Client: The target is the probable septum site-determining protein MinC from Peptostreptococcaceae: MSADNETVELKSHNSNFILNIFTDDYKKAIDNIKQKFEKDSLLKDINVINSINAEYLGITDIQMIKDFLKKELNIDYKEKKIIKKNTKEPKKEILKEKIPKVVKADILEDDNYKTKIIKSPLRSGASVSYDGNILVIGDVNAGAELIASGSIIVLGVLRGFANAGAKGDKNAMVIANKIVATQLRIAEFIAIPPKDDKKSYSGVQMALIKEKEIEIQQIN

The starting nanobody is: EVQLLESGGGEVQPGGSLRLSCAASGFTLDGIVMSWYRQAPGKQREWVSVIMALDFIRYAESVKGRFTISRDNAKNTLYLQMSSLRAEDTAVYYCAKNEDGIFIKSDDSVGYWGQGTLVTVKP

What does the site look like?

Consultant: All structures and outcomes here are computed predictions, not experimental measurements. Numbering runs sequentially along each chain, with no antibody scheme. The site centres on two target strands, S127 to Y130 and E145 to A148, with K116 and several loop residues nearby.

In the binder's CDR2, A53 makes a backbone hydrogen bond to target S129, and L54 nestles among target Y130, D131, A148, S149 and K167. Binder F56 rests on target I147 and A166, while R58 forms a salt bridge with target E145. In CDR3, the backbones of D100 and F103 hydrogen-bond to target K116 and S127, respectively. This design is our initial baseline.

Client: What happens in the trial of L54P/G101H?

Consultant: The pair is predicted to weaken binding sharply. The variant cannot be placed reliably on the target. Proline may distort CDR2 and forfeit the leucine's packing, or histidine may crowd target S127 to S129, which G101 only grazes. The two effects cannot be separated.

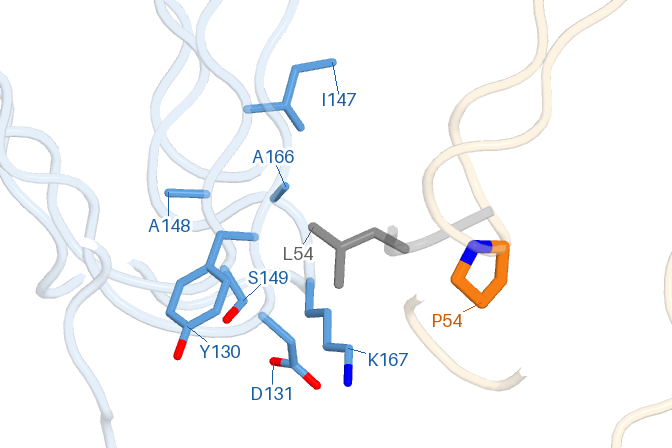
L54P, overlaid on the earlier pose, is shown with the old side chain gray, the new one orange, and target Y130, D131, I147, A148, S149, A166 and K167 blue. Only one of the repeated predictions is pictured each time, with dashes for its possible hydrogen bonds; the text goes by what most predictions agree on, which may be fewer bonds.

Client: What about I104D in CDR3?

Consultant: It is predicted to boost binding. Isoleucine only brushes target G125 and A126, whereas aspartate forms a salt bridge with target R123. Binder M52 also gains contact with target S129. A complementary charge plausibly suits this loop better than an underused hydrophobic group. I104D joins the baseline.

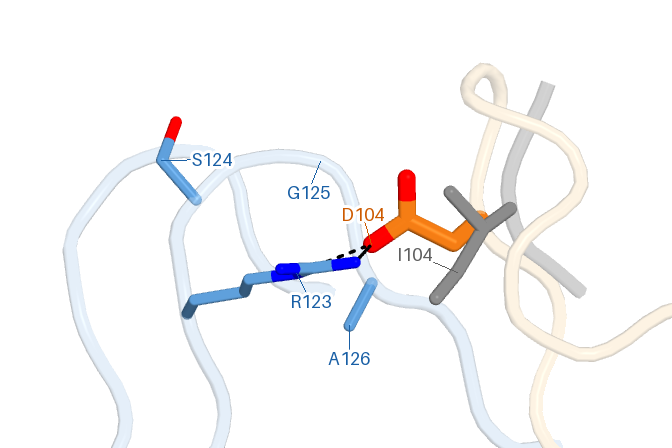
I104D is shown beside target R123, S124, G125 and A126.

Client: How does R58N fare?

Consultant: This mutation is predicted to diminish binding. Arginine pairs with target E145, and the asparagine variant has no dependable pose. A shorter, neutral side chain probably cannot replace that salt bridge, so R58 stays.

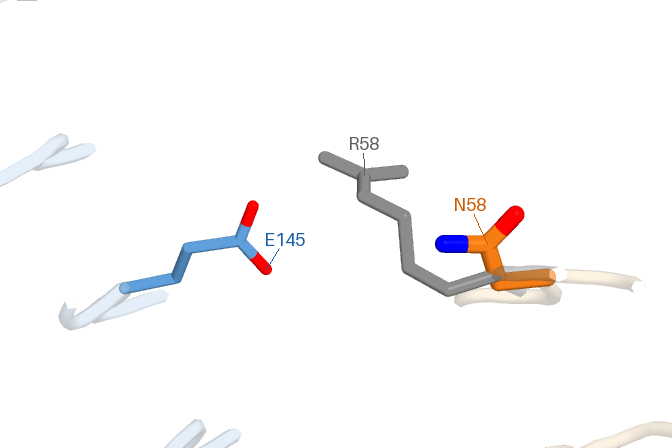
R58N is shown with target E145.

Client: And R58G/K105T?

Consultant: Together they are predicted to weaken binding greatly, and no trustworthy pose emerges. Glycine removes the side chain that reaches target E145 and may loosen the backbone. Binder K105 only skims target G125, so I suspect position 58, although this trial does not isolate it.

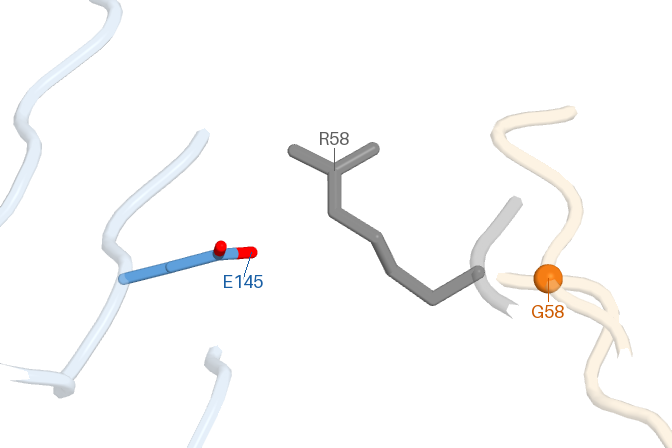
R58G appears alongside target E145.

Client: What does F103Y/S106G do in CDR3?

Consultant: It is predicted to diminish binding. Tyrosine keeps phenylalanine's backbone hydrogen bond and packing with target S127, and binder F56 regains contact with target A166. Glycine gives up serine's faint contact with target R123. These small differences do not explain the decline.

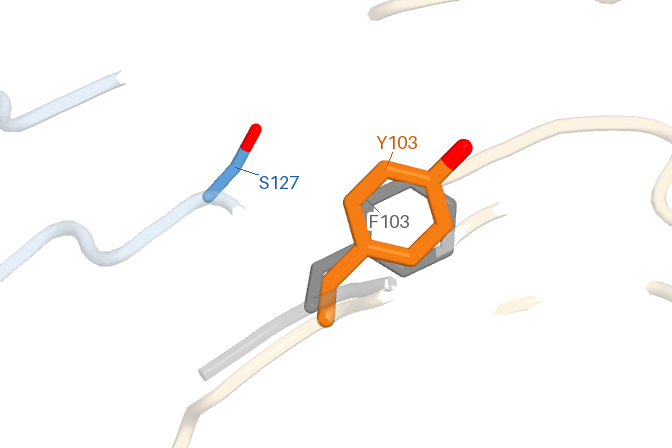
F103Y is shown near target S127, with the old binder overlaid on the new pose.

Client: How about L54F?

Consultant: That swap is predicted to weaken binding severely. Leucine fits between target Y130, D131, A148, S149 and K167, while the phenylalanine variant finds no convincing placement. Both are hydrophobic, which suggests that shape matters here and a broad, rigid ring fits poorly.

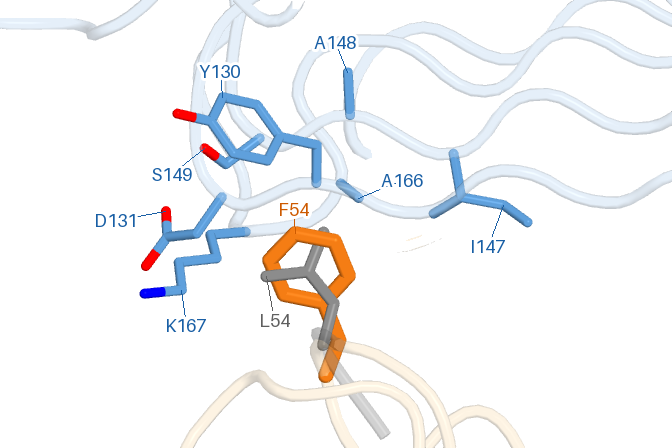
L54F is shown among target Y130, D131, I147, A148, S149, A166 and K167.

Client: What comes of D104W/K105S?

Consultant: This combination is predicted to diminish binding. Tryptophan lies against target A126, but the salt bridge to target R123 is gone, and serine loses lysine's light touch on target G125. The new packing apparently does not repay what the pair removes.

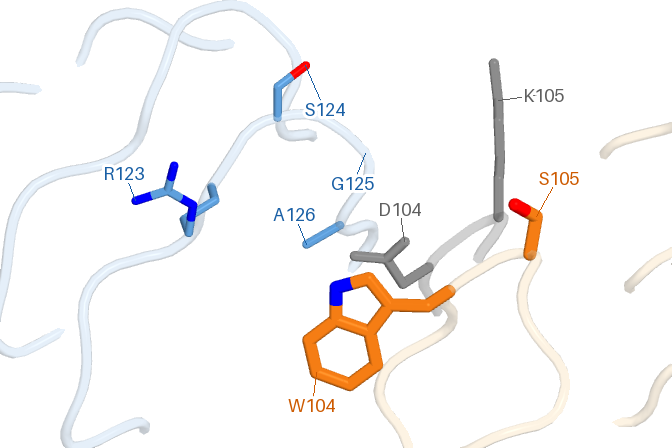
D104W/K105S is shown with target R123, S124, G125 and A126.

Client: And F103Y alone?

Consultant: By itself it is predicted to weaken binding. The backbone bond and packing with target S127 persist, and binder F56 again picks up target A166, so the contacts offer no clear cause. The added hydroxyl is evidently unfavorable even without S106G. The baseline still carries only I104D.

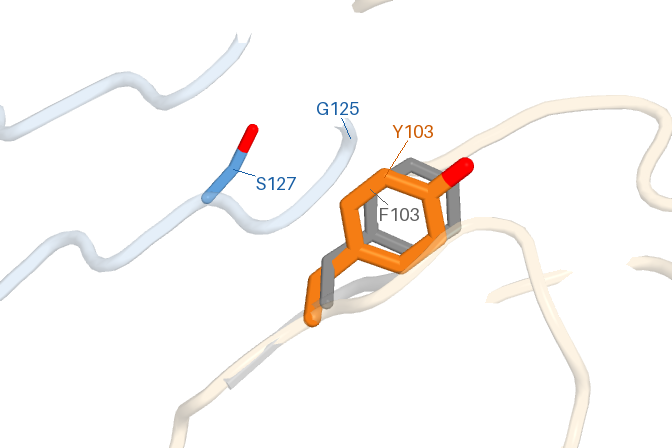
F103Y is shown beside target G125 and S127.

Client: What is the outcome for G101V?

Consultant: Valine is predicted to strengthen binding. Glycine hardly engages the target strand, whereas valine presses against target K116 and V128, and neighboring binder I102 gains contact with target I118. A compact branched side chain probably fills vacant space and may steady CDR3. G101V is carried forward.

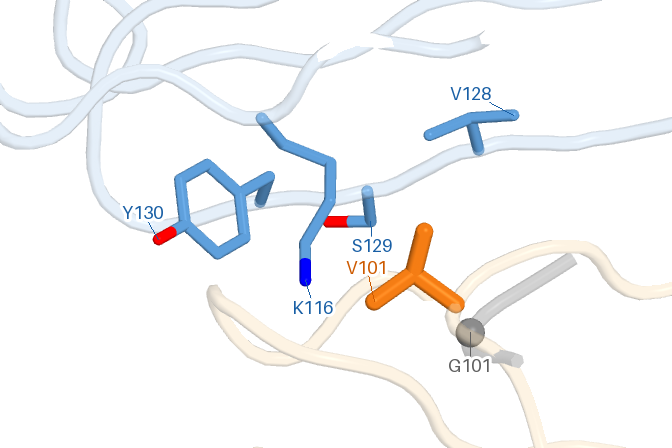
G101V is shown with target K116, V128, S129 and Y130.

Client: How does F56Y/R58K compare with that baseline?

Consultant: The pair is predicted to boost binding. Tyrosine preserves the ring's current packing against target E145 and I147 and adds a hydrogen bond to E145. Lysine retains the E145 salt bridge and adds a hydrogen bond to target S127. This richer polar network likely helps, though neither mutation can be credited alone. Both enter the baseline.

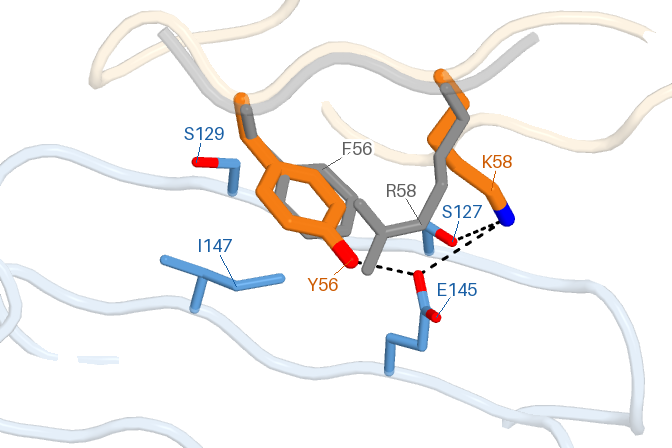
F56Y/R58K is shown with target S127, S129, E145 and I147.

Client: What about M52Q/L54K?

Consultant: These mutations are predicted to diminish binding drastically, and the pose becomes uncertain. In the baseline, M52 lies along target S127, V128 and S129, and L54 occupies its niche, which now includes target I147. Making both polar probably spoils that packing, and lysine may also be repelled by target K167.

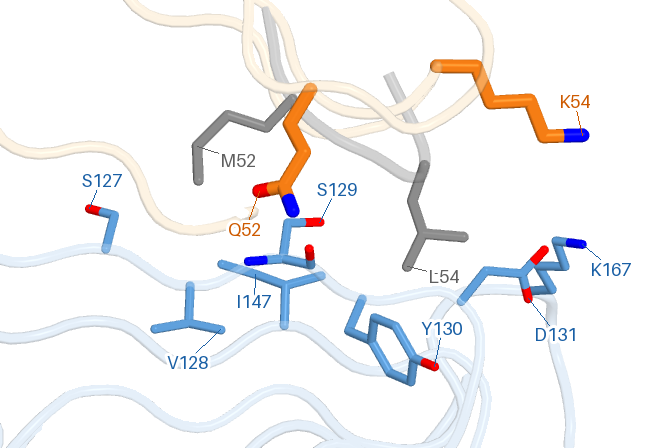
M52Q/L54K is overlaid on the earlier pose, with target S127, V128, S129, Y130, D131, I147 and K167.

Client: What does A53R do?

Consultant: Arginine here is predicted to weaken binding greatly. It retains alanine's backbone hydrogen bond to target S129 and its packing against S129 and Y130, but binder L54 loses contact with target I147. The long, charged side chain may disturb its neighbor, although that loss hardly accounts for so large an effect.

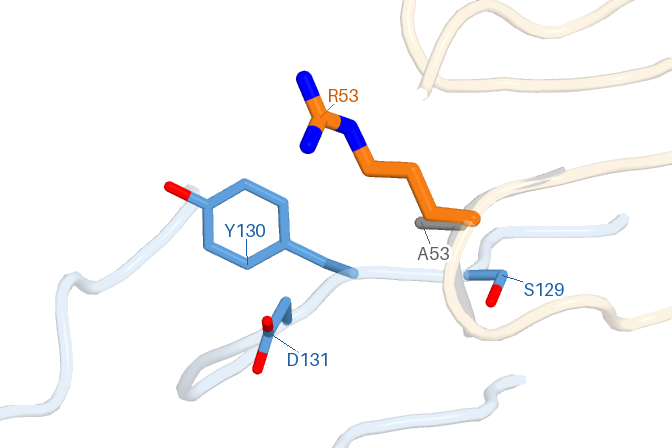
A53R is shown against target S129, Y130 and D131.

Client: And Y56R?

Consultant: It is predicted to diminish binding. Arginine replaces tyrosine's hydrogen bond and packing at target E145 with a salt bridge, and still touches target I147. Binder I102 gains target L122, but K58 loses its hydrogen bond to target S127. With K58 already pairing with E145, a second positive charge may be worth less than an aromatic ring.

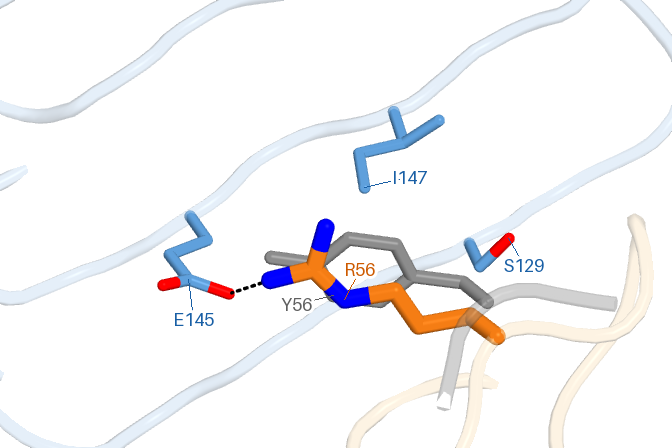
Y56R is shown near target S129, E145 and I147.

Client: How does the A53Q trial turn out?

Consultant: Predicted binding is essentially unchanged. Glutamine keeps the backbone bond to target S129 and contact with Y130, and trades S129 packing for a hydrogen bond to the backbone of target D131. Binder Y56 and I102 gain target S129 and L122, respectively, while V101 loses target V128. Gains and losses seem to cancel, and the baseline keeps A53.

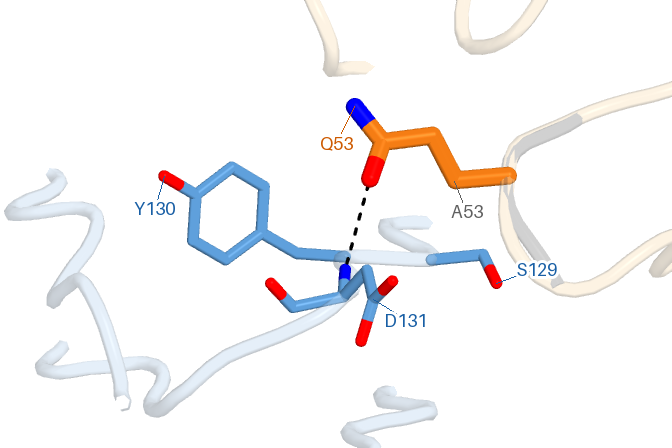
A53Q appears with target S129, Y130 and D131.

Client: What happens with F103S?

Consultant: Serine is predicted to weaken binding sharply. It loses the backbone pairing with target S127 and merely grazes target G125. The pose shifts, with binder I102 taking over the S127 bond and leaving target V128. Binder V101 leaves target K116, which now packs and forms a salt bridge with D100. Serine has the same backbone groups, so I infer that the ring helps hold CDR3 in register.

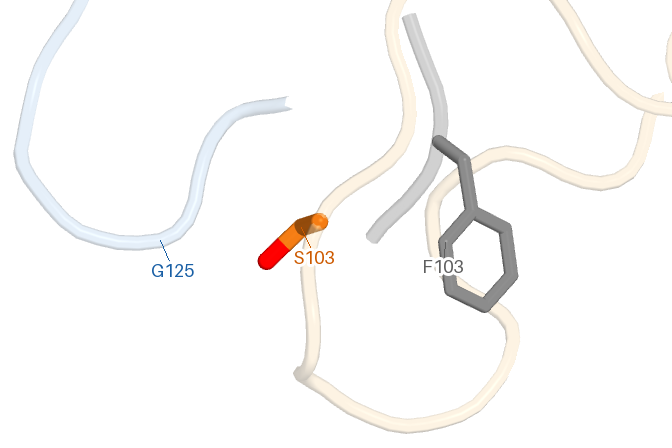
F103S is shown near target G125, with the old binder overlaid on the new pose.

Client: How about M52L/D104M?

Consultant: Together they are predicted to diminish binding. Leucine keeps target S127 and S129 but misses V128, and binder K58 loses its bond to S127. In this baseline D104 only brushes target G125 and A126, without its earlier salt bridge, and methionine packs against both. Reduced reach at position 52 is a plausible cause, but losing the charge at 104 may contribute.

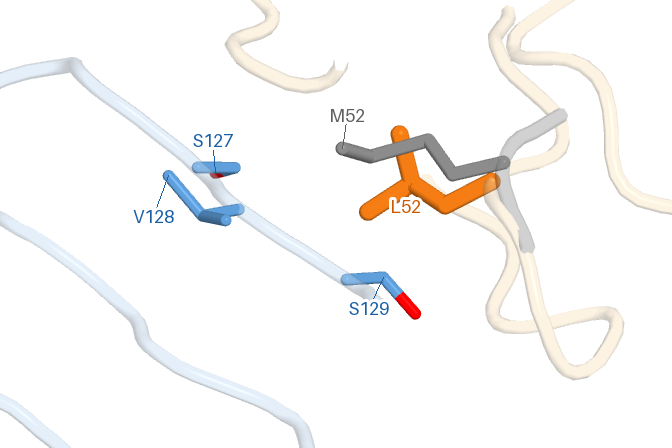
M52L is shown along target S127, V128 and S129.

Client: And A53T/V101I?

Consultant: This pair is predicted to weaken binding. Threonine keeps alanine's contacts, adds a hydrogen bond to the backbone of target S129 and touches target D131. Isoleucine meets target K116 and V128 just as valine does. The contacts leave the result unexplained, though extra bulk at either position could strain the fit.

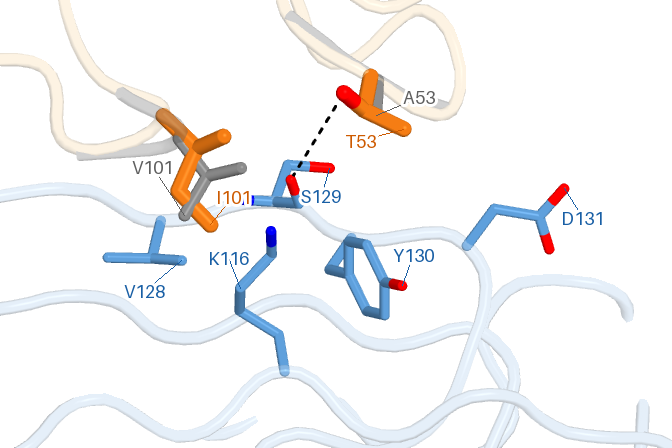
A53T/V101I is shown with target K116, V128, S129, Y130 and D131.

Client: Which design is best overall?

Consultant: The one carrying F56Y/R58K/G101V/I104D. Together these mutations are predicted to strengthen binding greatly over the start, with moderate confidence in the modelled interface. Its sequence is: EVQLLESGGGEVQPGGSLRLSCAASGFTLDGIVMSWYRQAPGKQREWVSVIMALDYIKYAESVKGRFTISRDNAKNTLYLQMSSLRAEDTAVYYCAKNEDVIFDKSDDSVGYWGQGTLVTVKP

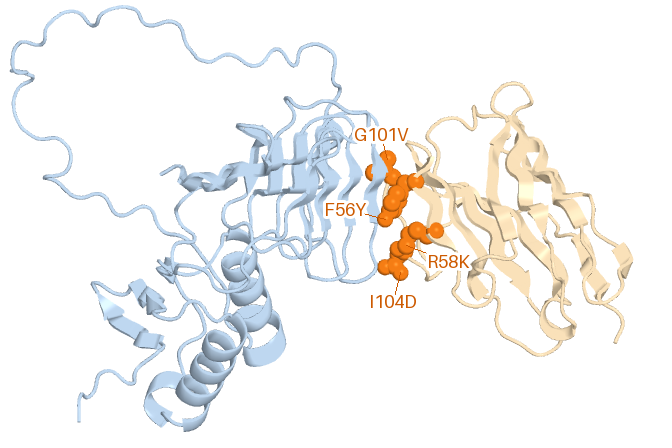
The whole final complex is shown with the target pale blue, the binder pale orange, and the side chains changed by F56Y/R58K/G101V/I104D as orange spheres.

Client: So what does this target want from a binder?

Consultant: The predictions favor closely fitted packing along the target's S127 to Y130 strand, with polar partners for target E145. In CDR2, that means a flexible methionine at 52, alanine at 53 with glutamine tolerated, and leucine at 54. Tyrosine at 56 and lysine at 58 work as a pair around E145.

In CDR3, they favor compact valine at 101 against target K116 and V128, isoleucine at 102 against target I118 and V128, and phenylalanine at 103, whose backbone pairs with target S127. Aspartate is preferred at 104, although its salt bridge to target R123 does not persist in the final model.

They argue against phenylalanine at 54, arginine at 53 or 56, a short neutral residue at 58, and serine or tyrosine at 103. Proline and lysine at 54 also look risky, though each appears only alongside another mutation. Added contacts alone are a poor guide, as the favored mutations preserve both the CDR2 packing and the CDR3 backbone pairing.